Nanobody variants against a DUF2283 domain-containing protein

The target was a DUF2283 domain-containing protein from Alphaproteobacteria. Its binding site lay mostly on strands and adjoining loops, where small hydrophobic patches sat among charged side chains, many of them acidic.

Target sequence: MNHPVVKYDAEANAAYIRFSSARVEASQEVSPGVVLDYDAEGHIVGMGVLDARAHLPADVLTKAA

Starting nanobody: QVQLVESGGGLVQAGGSLRLSCAASGSTSYIMYMGWYRQAPGKQRELVAAITRTGSTYYGDFVKGRFTISRGNAKNTVYLQMNSLSVEDTAVYYCAAVTVTPSGIISSYWGQGTQVTVSS

Predicted structure:
Amino acid sequence: MNHPVVKYDAEANAAYIRFSSARVEASQEVSPGVVLDYDAEGHIVGMGVLDARAHLPADVLTKAA
Amino acid sequence: QVQLVESGGGLVQAGGSLRLSCAASGSTSYIMYMGWYRQAPGKQRELVAAITRTGSTYYGDFVKGRFTISRGNAKNTVYLQMNSLSVEDTAVYYCAAVTVTPSGIISSYWGQGTQVTVSS
């Protein structure tokens, strides 16, 4: 049911990929511009991507918009 | 909704320094990061610096070493310390906050912009 959902904000050039509706309890930057969000049990629930055009292929960002 | 209030811009001589400030208010718990963008006439808006909710920082390639983004004691306030300024840094600087809701909706909020002018 919950497919990964990609959302993109073109003005800020930032994206969020949501894996789960679970509440975010912690975050960690795993490489420059890429932040993982975790639930209380340590499962990855989302990923924030700064400078998105440098990190994600254009077809992913176009479909998200 | 997030409101952003910027301050600290102005006129400075080349080689000089400025410190920009931005305070966020409103629905700030969903802020994924805050940062600074700039836009010079005829140029595309570009990311200058960002700081995430965990305090990690990201800088545009042109900035490395000269500017520092930091967070104040009130975690919804960010600063941009700009050193070694040159005429190429002349632009309107915008504070921005990028939010992600629990449902995964991403949005950006922007300040009014503050002019930075570097004279030779």
């Amino acid at each position: 049911m919950n497919h990964p959902v990609v959302k993109y904000d073109a003005e800020a050039n930032a994206a969020y990929i949501r894996f789960s509706s679970a509440r975010v309890e912690a975050s960690q930057e795993v490489s420059p511009g890429v932040v993982l969000d975790y639930d209380a049990e340590g499962h990855i629930v989302g990923m924030g991507v700064l400078d998105a055009r440098a990190h994600l292929p254009a077809d992913v960002l176009t479909k998200a918009a | 909704q997030v409101q952003l209030v910027e301050s600290g811009g102005g006129l400075v001589q080349a080689g000089g320094s400025l410190r920009l400030s931005c305070a966020a208010s409103g629905s700030t718990s969903y802020i994924m990061y805050m940062g600074w963008y700039r836009q010079a006439p005829g140029k595309q808006r570009e990311l200058v610096a960002a700081i995430t909710r965990t305090g990690s920082t990201y800088y545009g390639d042109f900035v490395k070493g000269r500017f520092t983004i930091s967070r104040g004691n009130a975690k919804n306030t960010v600063y941009l310390q700009m050193n070694s300024l040159s005429v190429e840094d002349t632009a309107v600087y915008y504070c921005a906050a990028v939010t992600v809701t629990p449902s995964g909706i991403i949005s950006s909020y922007w300040g009014q912009g503050t002019q930075v002018t570097v004279s030779s």

Every structure and every change in binding described here came from computation, and none from experiment. Residues were numbered sequentially along each chain, without an antibody numbering scheme. Each round made one mutation in the current lead, meaning the best nanobody so far, and was judged against it.

1. Tyr58Arg, in CDR2, was predicted to weaken binding severely. The tyrosine had rested against the target's Pro32, Gly33, Leu50 and Asp51, hydrogen-bonding to the last. Arginine might seem a natural partner for aspartate, but the nanobody could no longer be placed reliably, suggesting that charge was no substitute for the ring.

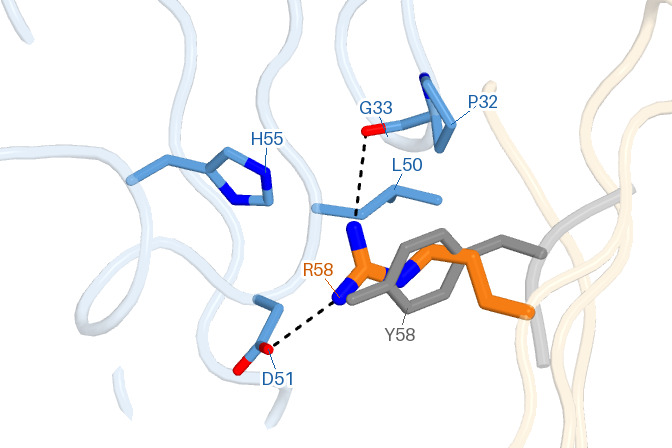
Tyr58Arg, with the old side chain in gray, the new in orange, and target residues Pro32, Gly33, Leu50, Asp51 and His55 in blue. Each close-up shows one of several predicted models, with close polar atoms joined by dashes; the text follows the consensus of the predictions, so the two can differ.

2. Ile106Gln, in CDR3, was predicted to be very harmful. Isoleucine had nestled among the target's strand residues Lys7, Tyr8, Asp9, Ala14 and Ala15, whereas glutamine left the binding arrangement uncertain. A polar amide probably made a poor cover for a patch containing two alanines.

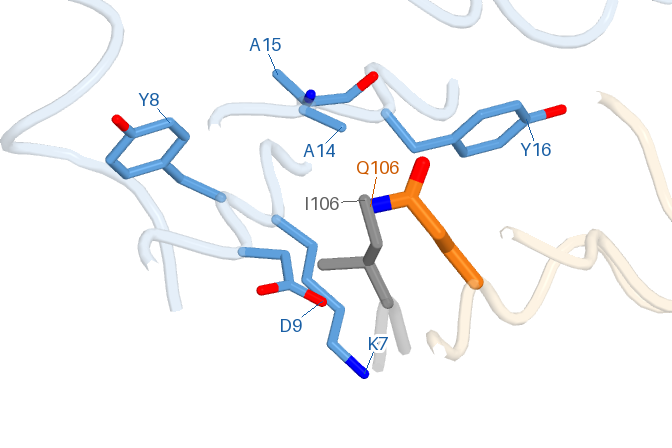
Ile106Gln beside target residues Lys7, Tyr8, Asp9, Ala14 and Ala15.

3. Ser108Lys, also in CDR3, was predicted to diminish binding sharply. Serine had hydrogen-bonded to the target's Asp9 through both backbone and side chain. With lysine, no trustworthy complex emerged, perhaps because a long side chain could not reproduce that close pairing, despite its complementary charge.

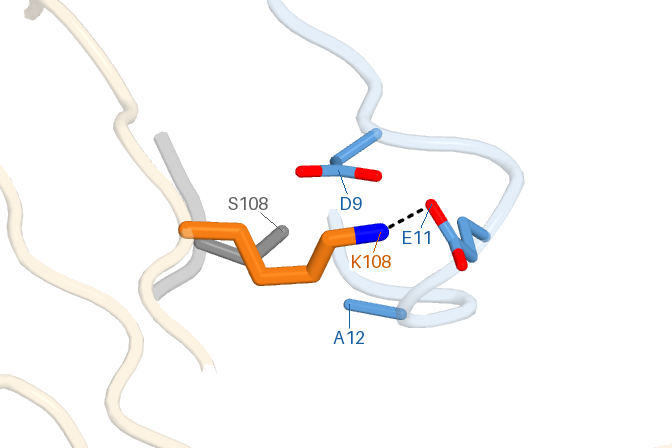
Ser108Lys with target residues Asp9, Glu11 and Ala12.

4. Tyr58Trp was predicted to be harmless but brought no gain, so tyrosine stayed. Tryptophan kept the contacts with the target's Pro32, Gly33, Leu50 and Asp51 while giving up the hydrogen bond to Asp51. A broad aromatic face therefore seemed to matter more here than the hydroxyl.

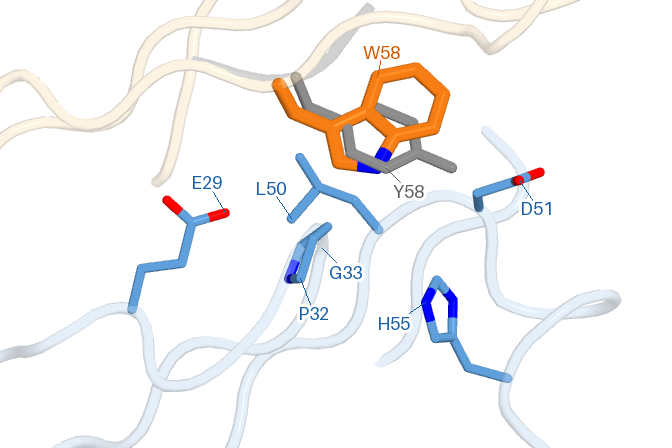
Tyr58Trp among target residues Pro32, Gly33, Leu50 and Asp51.

5. Ser108Arg was predicted to weaken binding greatly. Where serine had held the target's Asp9 by hydrogen bonds, arginine gave no dependable placement of the nanobody. With both long, basic residues faring badly, size and bonding geometry appeared to outweigh charge attraction.

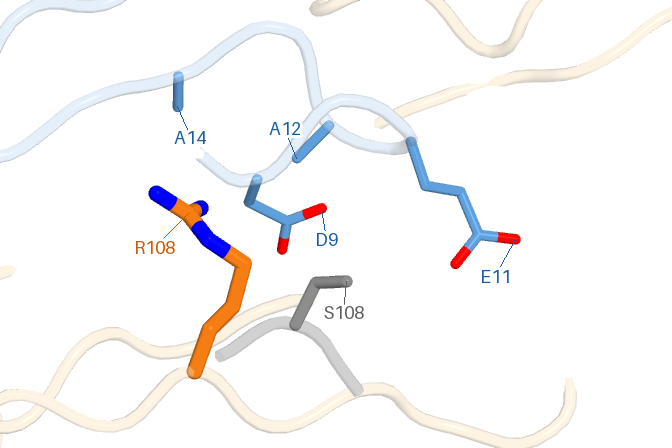
Ser108Arg near target residues Asp9, Glu11, Ala12 and Ala14.

6. Pro102Ala, in CDR3, was predicted to boost binding substantially, and this variant became the current lead. Proline had only grazed the target's Arg18, but alanine formed a backbone hydrogen bond to it. Proline restricts the backbone and lacks an amide hydrogen, so removing it may have let the loop settle more comfortably.

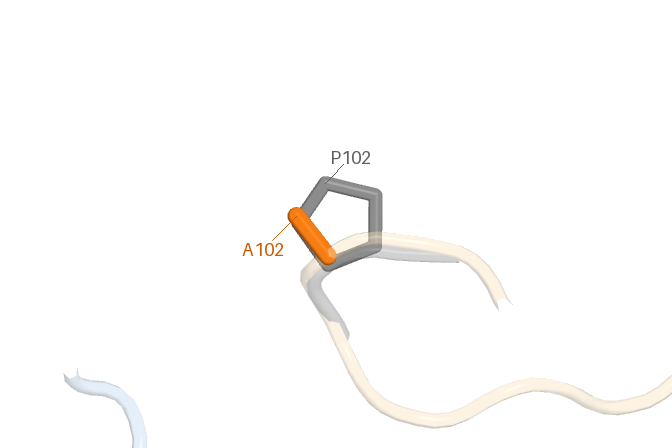
Pro102Ala, with no target residue near enough to be drawn.

7. Gly104Phe, in the same loop, was predicted to be strongly harmful. Glycine had made only glancing contact with the target's Lys7, Tyr16 and Arg18. Phenylalanine pressed against Tyr16, Arg18 and Ser21, but the nanobody's Ala102 lost its backbone bond to Arg18. Wedging a ring into the interface may have disturbed the loop more than the added contact was worth.

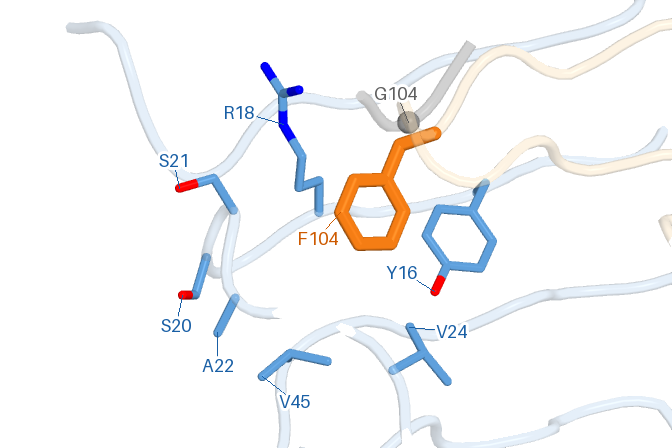
Gly104Phe alongside target residues Tyr16, Arg18, Ser20 and Ser21.

8. Ile106Asp was predicted to diminish binding drastically. Isoleucine's fit against the target's Lys7 to Asp9, Ala14 and Ala15 gave way to a complex too uncertain to interpret. Burying a carboxylate is costly, and putting one beside the target's Asp9 probably added repulsion.

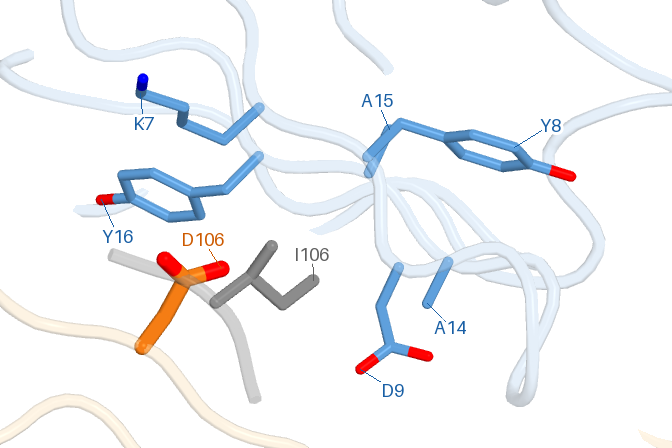
Ile106Asp laid onto the earlier design's pose, with target residues Lys7, Tyr8, Asp9, Ala14 and Ala15.

9. Tyr58Lys was predicted to weaken binding by a wide margin. In the current lead, tyrosine touched the target's Pro32, Gly33, Asp51 and His55 and hydrogen-bonded to Asp51. Lysine, like arginine, yielded no convincing bound structure, which again suggested that a flexible cation could not replace a flat ring.

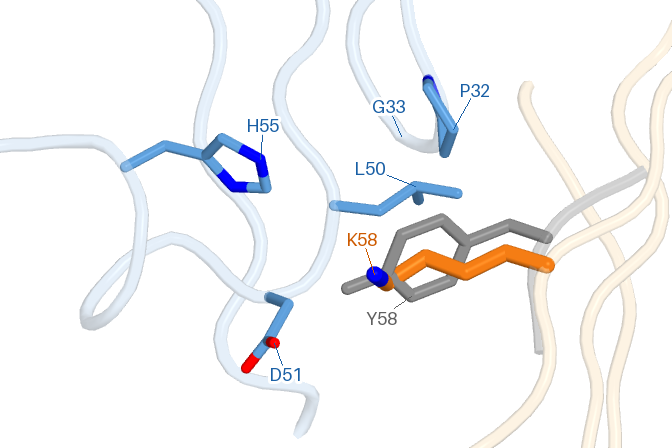
Tyr58Lys with target residues Pro32, Gly33, Leu50, Asp51 and His55.

10. Thr54His, in CDR2, was predicted to be highly harmful. Both residues lay against the target's Ser27, and histidine even added a hydrogen bond to its backbone. The contacts did not explain the loss, and they showed that an extra hydrogen bond was no guarantee of improvement.

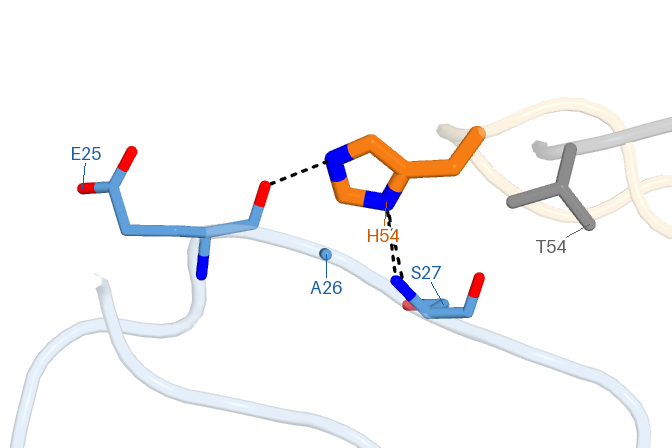
Thr54His next to target residues Glu25, Ala26 and Ser27.

11. Met32Trp, in CDR1, was predicted to strengthen binding and joined Pro102Ala in the current lead. Methionine had reached the target's Tyr16 and Gly48; tryptophan kept both and extended over Val49 and Leu50. Elsewhere, the nanobody's Tyr58 gained a hydrogen bond to the target's His55, while its Arg53 and Ala102 lost theirs to the target's Ser27 and Arg18, respectively. Wider coverage of a hydrophobic strand plausibly outweighed those losses.

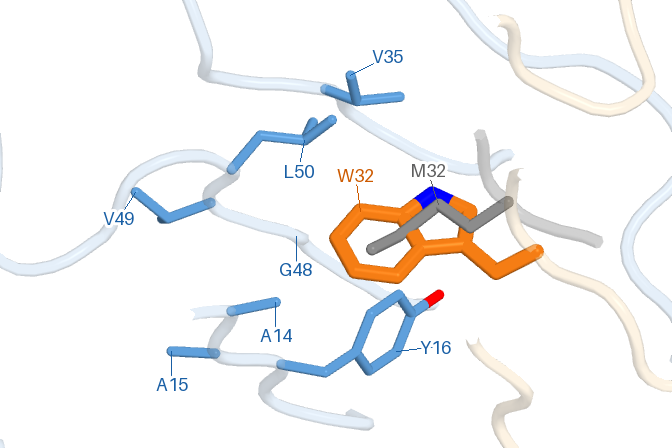
Met32Trp against target residues Tyr16, Gly48, Val49 and Leu50.

12. Tyr58Leu was predicted to diminish binding markedly. Leucine kept the target's Pro32 and Gly33 and touched Leu50, but lost tyrosine's hydrogen bonds to Asp51 and His55. The backbone bond from the nanobody's Ala102 to the target's Arg18 returned without rescuing the variant. Since tryptophan had been tolerated without hydrogen bonds, the missing aromatic surface was the likelier cause.

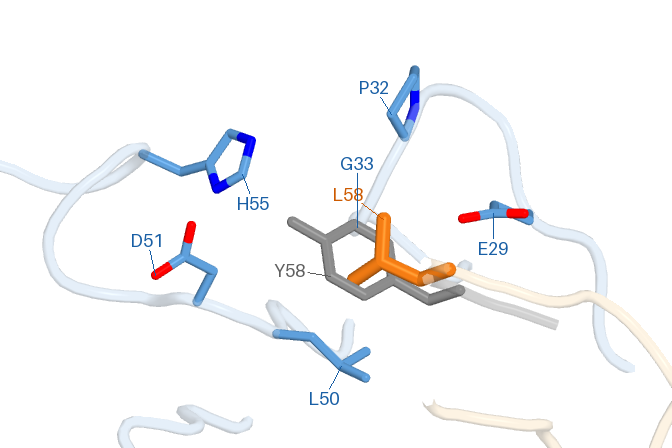
Tyr58Leu amid target residues Pro32, Gly33, Leu50, Asp51 and His55.

13. Ala102Ser was predicted to leave binding essentially unchanged, and alanine was retained. Alanine by now only skimmed the target's Arg18, Ser20 and Ser21, while serine sat more firmly against Ser21. Their similar showing fitted the idea that being rid of proline mattered more than any particular contact.

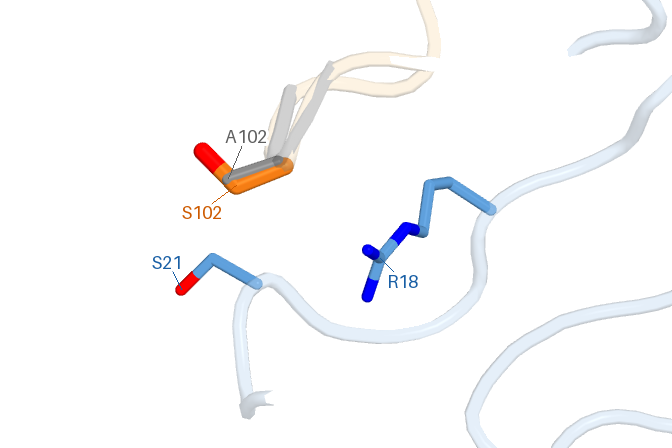
Ala102Ser beside target residues Arg18 and Ser21.

14. Gly104Lys was predicted to be harmless, though not helpful, and was not carried forward. Glycine had brushed the target's Lys7 and Arg18, and lysine found no lasting partner. Nanobody residues Arg53, Ser56 and Ile105 gained contacts, while Trp32, Thr54 and Ile106 lost some, in what may have been an even trade. Unlike phenylalanine, lysine was perhaps tolerated because it stayed out of the interface.

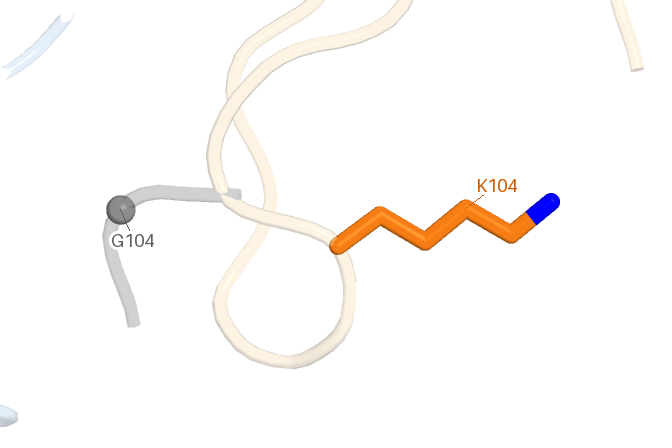
Gly104Lys, with the old binder laid onto the new pose and no target residue close enough to be drawn.

15. Ser56Ile, in CDR2, was predicted to be helpful and was added to the current lead. Serine, hydrogen-bonded to the target's Glu29 in the starting design, scarcely reached it by this stage. Isoleucine fitted against the target's Ser27, Glu29 and Val35, and the nanobody's Thr54 gained a hydrogen bond to Ser27. The branched hydrocarbon probably filled space over these strands that serine had left open.

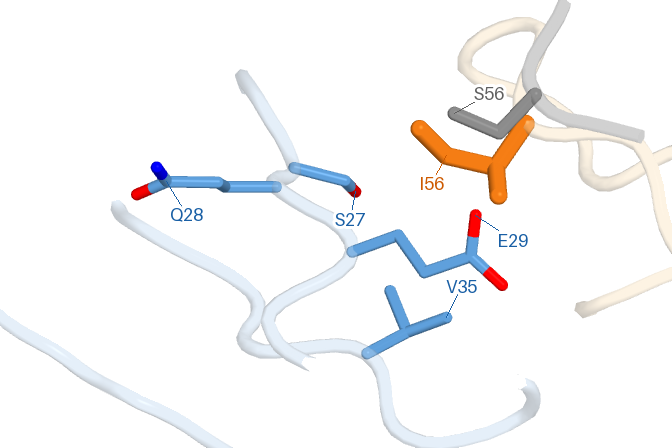
Ser56Ile with target residues Ser27, Gln28, Glu29 and Val35.

16. Ile56Gly was predicted to weaken binding profoundly. Of isoleucine's contacts with the target's Ser27, Glu29 and Val35, only a faint touch on Glu29 survived. The nanobody's Thr54 also lost its contact with the target's Ala26 and its bond to Ser27, and its Trp32 left the target's Tyr16. Gains at the nanobody's Tyr58 and Ala102 did not compensate, so isoleucine seemed both to fill space and to steady its surroundings.

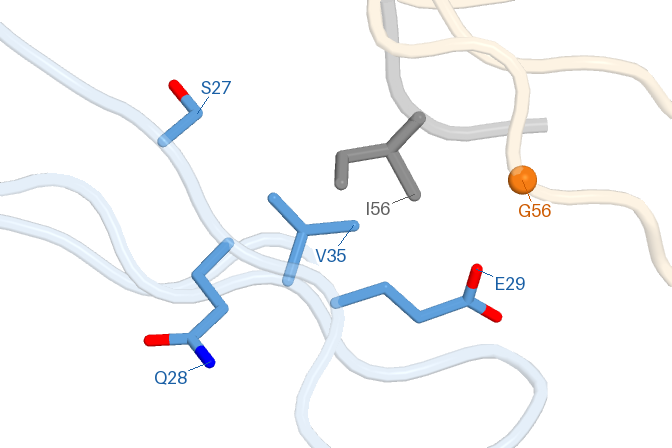
Ile56Gly near target residues Ser27, Gln28, Glu29 and Val35.

The best design overall carried Met32Trp + Ser56Ile + Pro102Ala. Together these mutations were predicted to strengthen binding greatly over the start, and the interface was modelled with confidence.

Final nanobody: QVQLVESGGGLVQAGGSLRLSCAASGSTSYIWYMGWYRQAPGKQRELVAAITRTGITYYGDFVKGRFTISRGNAKNTVYLQMNSLSVEDTAVYYCAAVTVTASGIISSYWGQGTQVTVSS

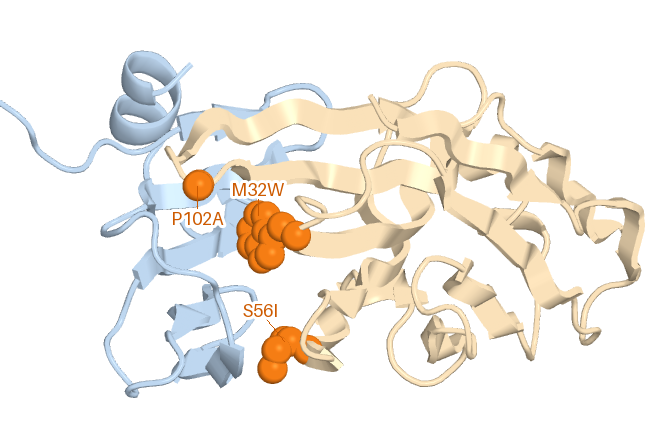
The whole final complex, with the target in pale blue, the nanobody in pale orange, and the side chains of Met32Trp + Ser56Ile + Pro102Ala as orange spheres.

What, then, did this target want? The predictions favored well-fitted hydrophobic side chains on the binder: a large aromatic at position 32 over the target's Tyr16 and Gly48 to Leu50, isoleucine at 56 against its Ser27, Glu29 and Val35, and isoleucine at 106 over its Ala14 and Ala15. Binder position 58 called for an aromatic ring, either tyrosine or tryptophan.

Elsewhere they favored compact binder residues: serine at 108 to bond with the target's Asp9, threonine at 54 beside its Ser27, and alanine or serine at 102. The nanobody's Tyr33, Val100 and Thr101, and its framework residues Tyr37 and Trp110, also formed part of the modelled interface but were never varied.

The predictions argued against answering this acidic site with lysine or arginine at binder positions 58 and 108. They also disfavored leucine at 58, glutamine or aspartate at 106, histidine at 54, glycine at 56, proline at 102 and phenylalanine at 104. Across these variants, matching the target's shape appeared to count for more than complementing its charge.